The target is an esterase from Gammaproteobacteria.

Target sequence: MKFSILISILFSSLSFAGEVYDKFPEQIEANEKYVFYSHGFIVEGTNPTPKNERWGVYEFPAIKKSLADSQYNLIAYHRPKGTDPFVHAKSLASDVRKLLKKGVAANHITIIGFSRGAFITSLTSHYLEETPVNTVLLAGCGRIVSNKYSDIKINGDFLSIYETTDGAATCEILRNRSPKLTSFDEISITTGEEHGAFYRPITEWVVPLKKWVVEKSS

Starting nanobody, numbered sequentially along the chain: EVQLVESGGGLVQPGGSLRLSCAASGRTDEIYENGWFRQAPGQEREFVALIIVGTGRTDYSDSAKGRFTISRDNAKNTVYLQMNSLKPEDTGVYFCAARVWPDGPYDYWGQGTQVTVSS

A model of the two together, with the target as the first chain:
Amino acid sequence: MKFSILISILFSSLSFAGEVYDKFPEQIEANEKYVFYSHGFIVEGTNPTPKNERWGVYEFPAIKKSLADSQYNLIAYHRPKGTDPFVHAKSLASDVRKLLKKGVAANHITIIGFSRGAFITSLTSHYLEETPVNTVLLAGCGRIVSNKYSDIKINGDFLSIYETTDGAATCEILRNRSPKLTSFDEISITTGEEHGAFYRPITEWVVPLKKWVVEKSS
Amino acid sequence: EVQLVESGGGLVQPGGSLRLSCAASGRTDEIYENGWFRQAPGQEREFVALIIVGTGRTDYSDSAKGRFTISRDNAKNTVYLQMNSLKPEDTGVYFCAARVWPDGPYDYWGQGTQVTVSS
């Protein structure tokens, strides 16, 4: 007699895990995990696969497909051309706060950003000082984050991944100026592709990133 | 704001050499990459050379390879273009440029310096 109710509850729980969203989800499950990905500058606009003359095609759809995982829900906005990074970062912090208000645990929330998306992500972490979430920066500690906006501090558990030939290198300066870090992990990868290593979902950054996200969300 | 000022242009005979300079001032601590571009009358502005500030890596257009060398003095915030074996087709206005985001546009441009290669 009571099995139909349990089956309905189980189906409801299973329908949200592992989804990929291009806008903030209409339904939030407190027991699920949420991962935000913020793309680089060249993708701003309407073309999800723009071509850089030096590094080739930025494969934003392939990155989203590779980051997708049954263990969490991926949220990846496509920013319009001319997006103000401060306005967007405040909006992203507000989205994280909506998840927290719905009962999602802070360590079940991860914000990931590449390049200009890493700048947005660093600002978002800075704005979430009161309830830190997990933060990942990909090629994130170029001169904008490191030098120009030197008052940006990151919070909580943190991962930096950079490519050894890229102009954006170690995030050690963020570690040294961020008193509310819970942990600091950093990985360097050597592909020779510079900034372009993060245009495609290569195993060198995708595999350790997904492993770290799952571990920090446990 | 970043301001860029080129100098060192002039008239030179074919086979000659010139060294262009680009002095950067203002918020230079945000620059990821410097570039040199050129524009001949009636033509589109074209890429010549780039240098990445953090690594010193350089790249060149096909027409510049083997003849031109880009370099940067980080202490002076100055970028150079050494131009050797100049040809009449190198004639044009040379612009230095700077970009903040590696996959974004060049945000800052100088006013240009004239290079004329003629006998």

All structures and binding changes described here are computational predictions, not experimental observations.

The first design combined R27N in the binder's CDR1 with P102D in CDR3. R27 had rested against target K148, and P102 against target W55 and H195. The pair was predicted to destabilize the complex severely and was dropped. No reliable binding mode emerged. A carboxylate may be a poor substitute for proline beside aromatic rings, but the two effects could not be separated.

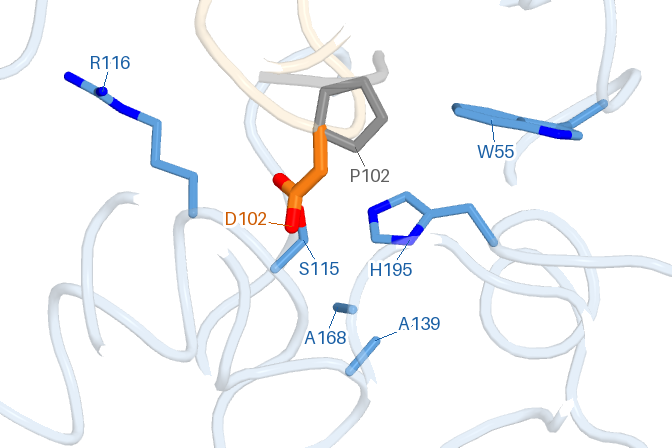
P102D near target W55 and H195, with the old side chain gray, the new one orange and target residues blue. Dashes in these pictures mark polar contacts in a single prediction; some don't hold up in repeat predictions, and the text doesn't count them.

The next design carried E30V, Y32I and D103N. Binder E30 had formed a salt bridge with target K148, and Y32 had hydrogen-bonded to target D166 and the G167 backbone. D103, in CDR3, had touched target F41 and I42 and hydrogen-bonded to Y199. Predicted affinity was far lower, and the binder could not be placed with confidence. Valine and isoleucine cannot supply the polar groups they replaced, a plausible cost even if asparagine was tolerated.

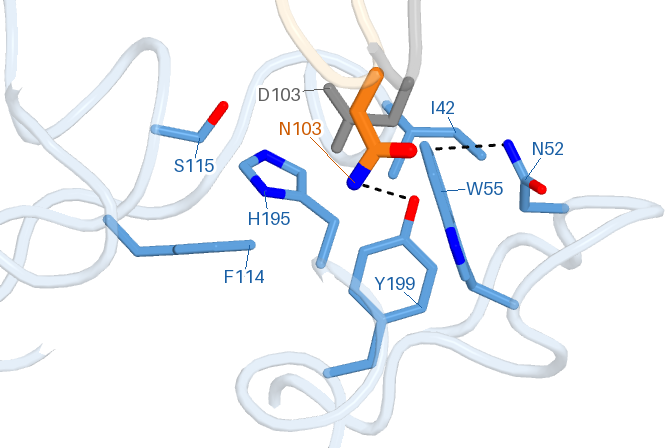
D103N with target I42, W55 and Y199.

G54N added a side chain at a CDR2 position that had no steady contact with the target. The modelled interaction got stronger, and this became the working design. Binder N54 lay against target R143 and G167 and hydrogen-bonded to the G167 backbone. A small amide apparently suited this spot because it could reach an available main-chain partner.

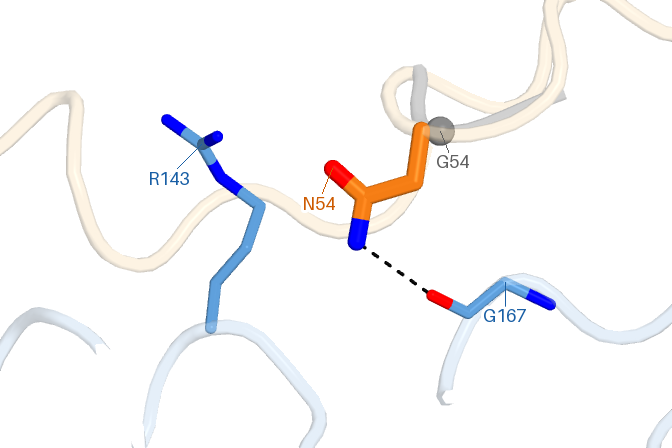
G54N with target R143 and G167.

D103T and G104Q altered neighbors in CDR3. Binder D103 had contacted target I42 and hydrogen-bonded to Y199, while G104 only grazed target F41. The edits were predicted to destabilize the complex greatly, leaving its geometry uncertain. Threonine may have missed the hydrogen bond, or the loop may have needed the flexibility of glycine.

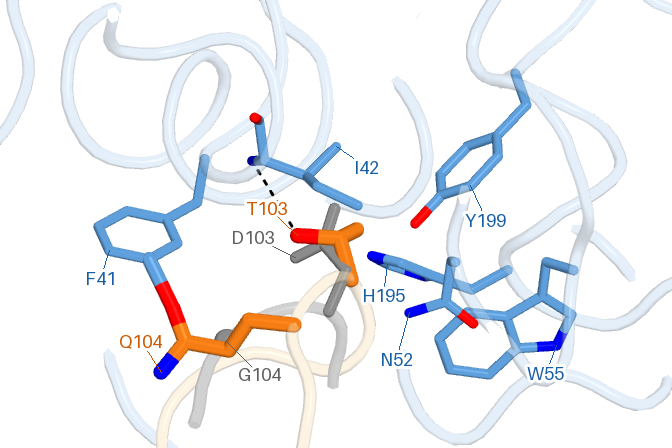
D103T and G104Q with target F41, I42 and Y199.

W101F shrank the CDR3 aromatic that nestled among target F41, S115, R116, F119 and I144. Predicted affinity fell sharply, so the working design kept tryptophan. Phenylalanine retained the other partners but lost F41, and binder V53 lost its contact with target R143. In this background, the smaller ring seemed to fill the site less completely.

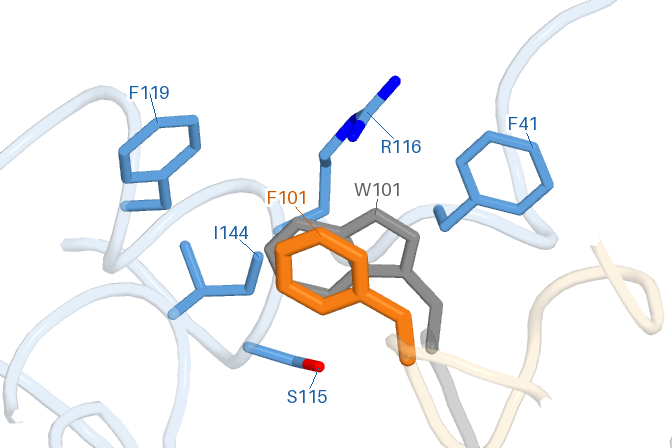
W101F among target F41, S115, R116, F119 and I144.

Another design joined W101F, at the same site, to I31V in CDR1 and V53A in CDR2. The backbone of binder I31 had hydrogen-bonded to target R143, and V53 had leaned on that arginine. The modelled interaction was much weaker. F101 again missed target F41, while V31 and A53 only brushed R143. Since W101F alone had also fared badly, the other edits were not necessarily harmful.

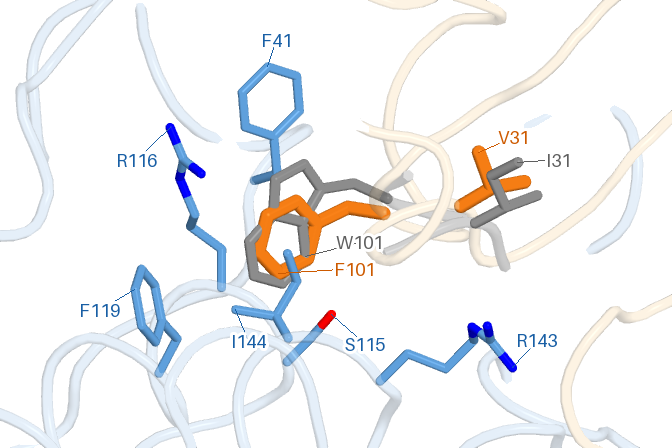
W101F and I31V with target F41, F119, R143 and I144.

N34D in CDR1 was then combined with I52V and V53A in CDR2. Binder N34 had no steady target contact, I52 lightly touched target R54, G167 and E194, and V53 rested on target R143. The set was predicted to stabilize the complex, and all three edits entered the working design.

D34 made no steady contact either, and V52 and A53 only skimmed the target. Binder N54, however, traded its packing against target R143 for a hydrogen bond, while binder D29 lost a backbone hydrogen bond to R143 and settled against target N147. The smaller side chains may have let the loops reseat, though no single edit could be credited.

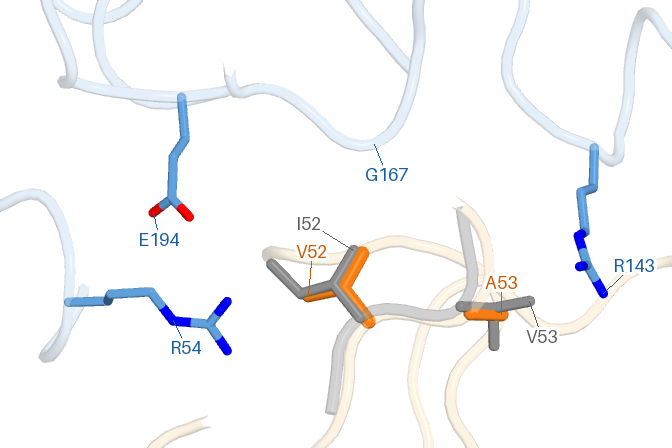
I52V and V53A with target R54, R143, G167 and E194.

D29V and D103Y replaced the binder aspartate beside target N147 and the one that touched target I42 and bonded to Y199. Predicted affinity dropped steeply, and no dependable pose was found. Tyrosine may have been too bulky at 103, and valine offered no polar group to N147.

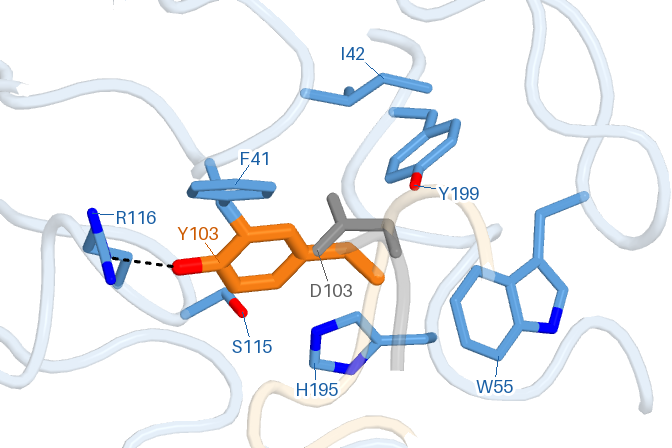
D103Y with target F41, I42 and Y199.

The same binder aspartates were changed by D29S and D103T, together with Y32F at the tyrosine bonded to target D166 and G167. The modelled interaction became far weaker, with the binder's placement unresolved. Phenylalanine keeps the ring but lacks the hydroxyl needed for side-chain hydrogen bonds. That loss was a plausible contributor, although D103T had already appeared in a design that fared as poorly.

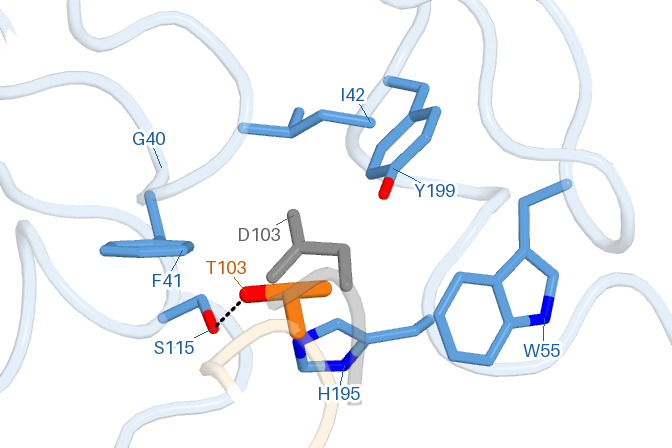
D103T with target I42, W55 and Y199.

Y32K changed only the CDR1 tyrosine that lay against the target's D166–G167 loop and hydrogen-bonded to it. This edit was predicted to destabilize the complex strongly, and no credible pose remained. Although lysine could in principle pair with D166, the site appeared to need a hydroxyl held in position by a rigid ring more than an opposite charge.

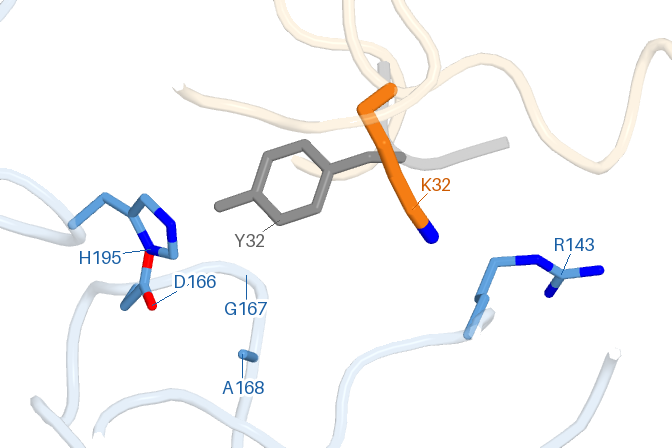
Y32K with target R143, D166 and G167.

N54I, R57Y and P102Q spanned CDR2 and CDR3. Binder N54 had hydrogen-bonded to target R143 and G167, R57 had formed a salt bridge with target E194, and P102 had met target W55 and H195. Predicted affinity was much lower, and the model gave no trustworthy arrangement. The amide, the positive charge and the proline's constraint on the loop disappeared together, so any of them could have mattered.

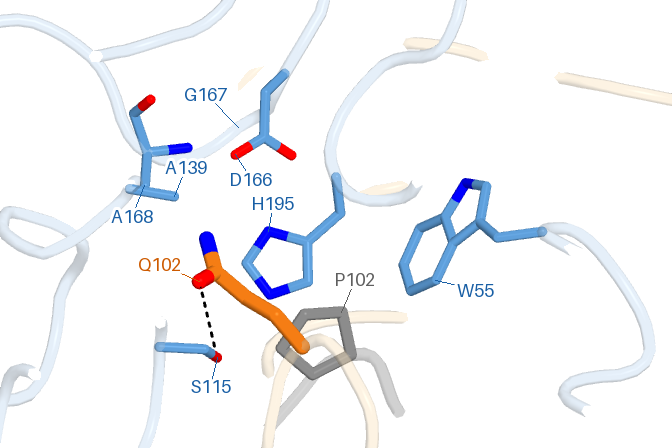
P102Q with target W55 and H195.

A further design combined E33D, T55Y and D103Y. Binder E33 in CDR1 had formed a salt bridge with target R54, T55 in CDR2 had skirted target T165, D166 and G167, and D103 had bonded to target Y199. The combination was predicted to destabilize the complex heavily and yielded no reliable pose. The large new rings may have crowded the interface.

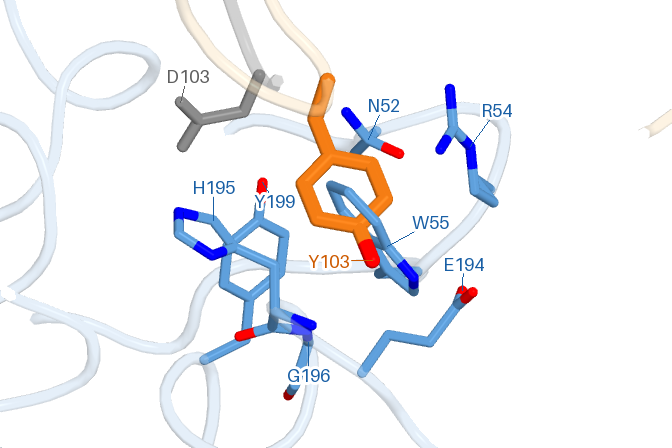
D103Y, with the variant laid onto the earlier design's pose, near target W55, H195 and Y199.

R27W, R57H and G104I placed an edit in each CDR. Binder R27 had touched target K148 and hydrogen-bonded to its backbone, R57 had paired with target E194, and G104 had grazed target F41. The modelled interaction weakened greatly, and the docking was uncertain. Histidine, shorter and mostly neutral, would struggle to preserve the salt bridge, but added bulk at 27 or 104 could also have been responsible.

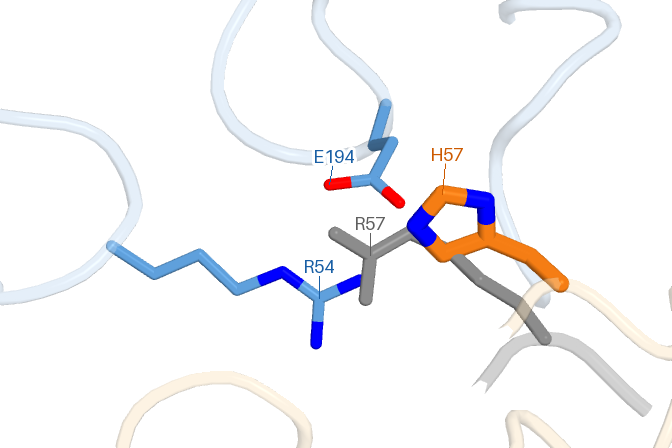
R57H with target R54 and E194.

I31V and W101F were next applied to the working design, which by then carried D34, V52 and A53. Binder I31 made only slight contact with target R143, while W101 sat among target F41, S115, R116, F119 and I144. Predicted affinity was higher, and both edits were carried forward.

This time F101 kept all the tryptophan's partners, including F41, while V31 still just brushed R143. Binder E30 gained contact with target I144, and binder R27 lost its packing on K148. The design differed from the earlier I31V, V53A and W101F variant only by N34D and I52V, suggesting that one or both helped seat the binder so that the smaller ring fitted.

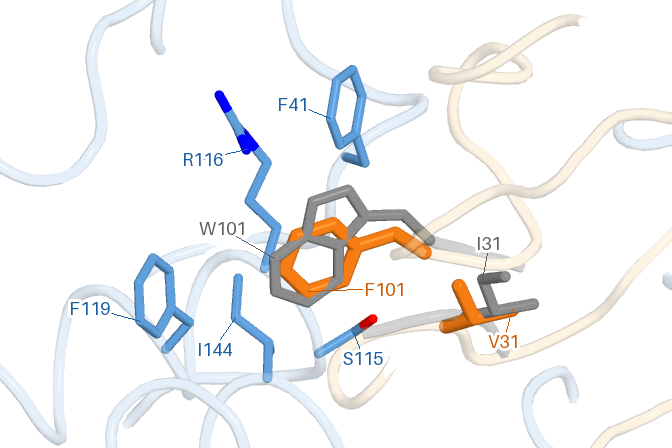
W101F and I31V with target F41, S115, R116, F119 and I144.

E33D alone shortened the binder side chain that formed a salt bridge with target R54. Predicted affinity was essentially unchanged, and the working design kept glutamate. D33 made no steady contact, but binder D59 took over the salt bridge. Binder R57 also came to rest against target R54, while binder R99 no longer lay near that like charge. The rearrangement probably offset the loss, and it suggested that E33D was not the main liability when combined with T55Y and D103Y.

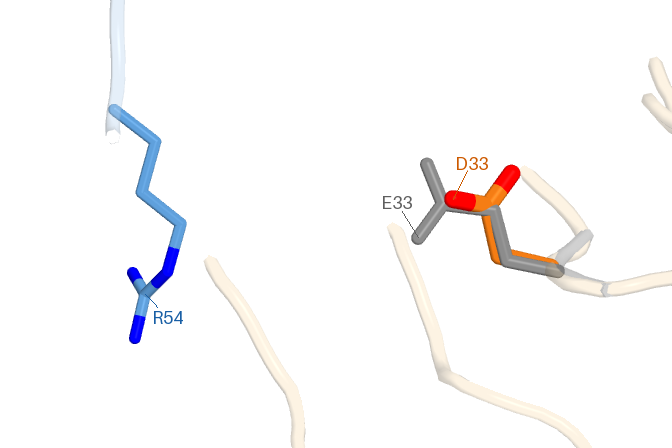
E33D with target R54.

N54Y, F101L and G104P changed the binder amide bonded to target R143 and G167, the ring lodged between target F41, F119 and their neighbors, and the glycine beside F41. Together they were predicted to destabilize the complex severely, and no convincing pose was obtained. Tyrosine may have overfilled its site, leucine lacked a flat aromatic face, and proline could have distorted CDR3.

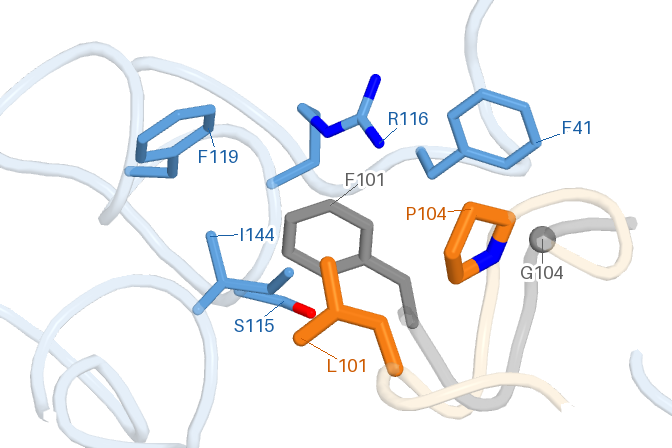
F101L and G104P with target F41, F119 and I144.

The best design overall carried I31V, N34D, I52V, V53A, G54N and W101F. Its predicted affinity was far higher than that of the starting nanobody, and its interface was modelled with confidence.

Final sequence: EVQLVESGGGLVQPGGSLRLSCAASGRTDEVYEDGWFRQAPGQEREFVALIVANTGRTDYSDSAKGRFTISRDNAKNTVYLQMNSLKPEDTGVYFCAARVFPDGPYDYWGQGTQVTVSS

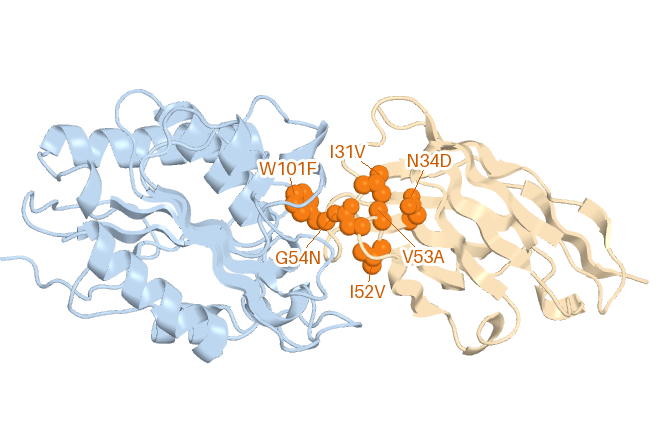
The final complex, with the target pale blue, the binder pale orange and side chains that differ from the start as orange spheres.

For this target, the predictions favor an aromatic residue at binder position 101, set against the helical residues F41, R116, F119 and I144 and the loop residue S115. Phenylalanine served only in a background containing D34 and V52, alongside V31 and A53. Along the target's D166–G167 loop, they favor tyrosine at binder position 32 and a small amide at 54, which also reaches target R143.

Around this core, the favored designs kept binder P102 against target W55 and H195, D103 bonded to target Y199, and glycine at 104. They also kept salt bridges from binder E30 to target K148 and from binder R57 to target E194. The evidence for these positions is less direct, because they were only edited in combinations. Target R54 accepted an acidic partner from either binder position 33 or 59. The predictions argue against lysine at 32, against removing several polar contacts at once, against replacing the residues at 102–104, and against assuming that an edit will behave alike in every background.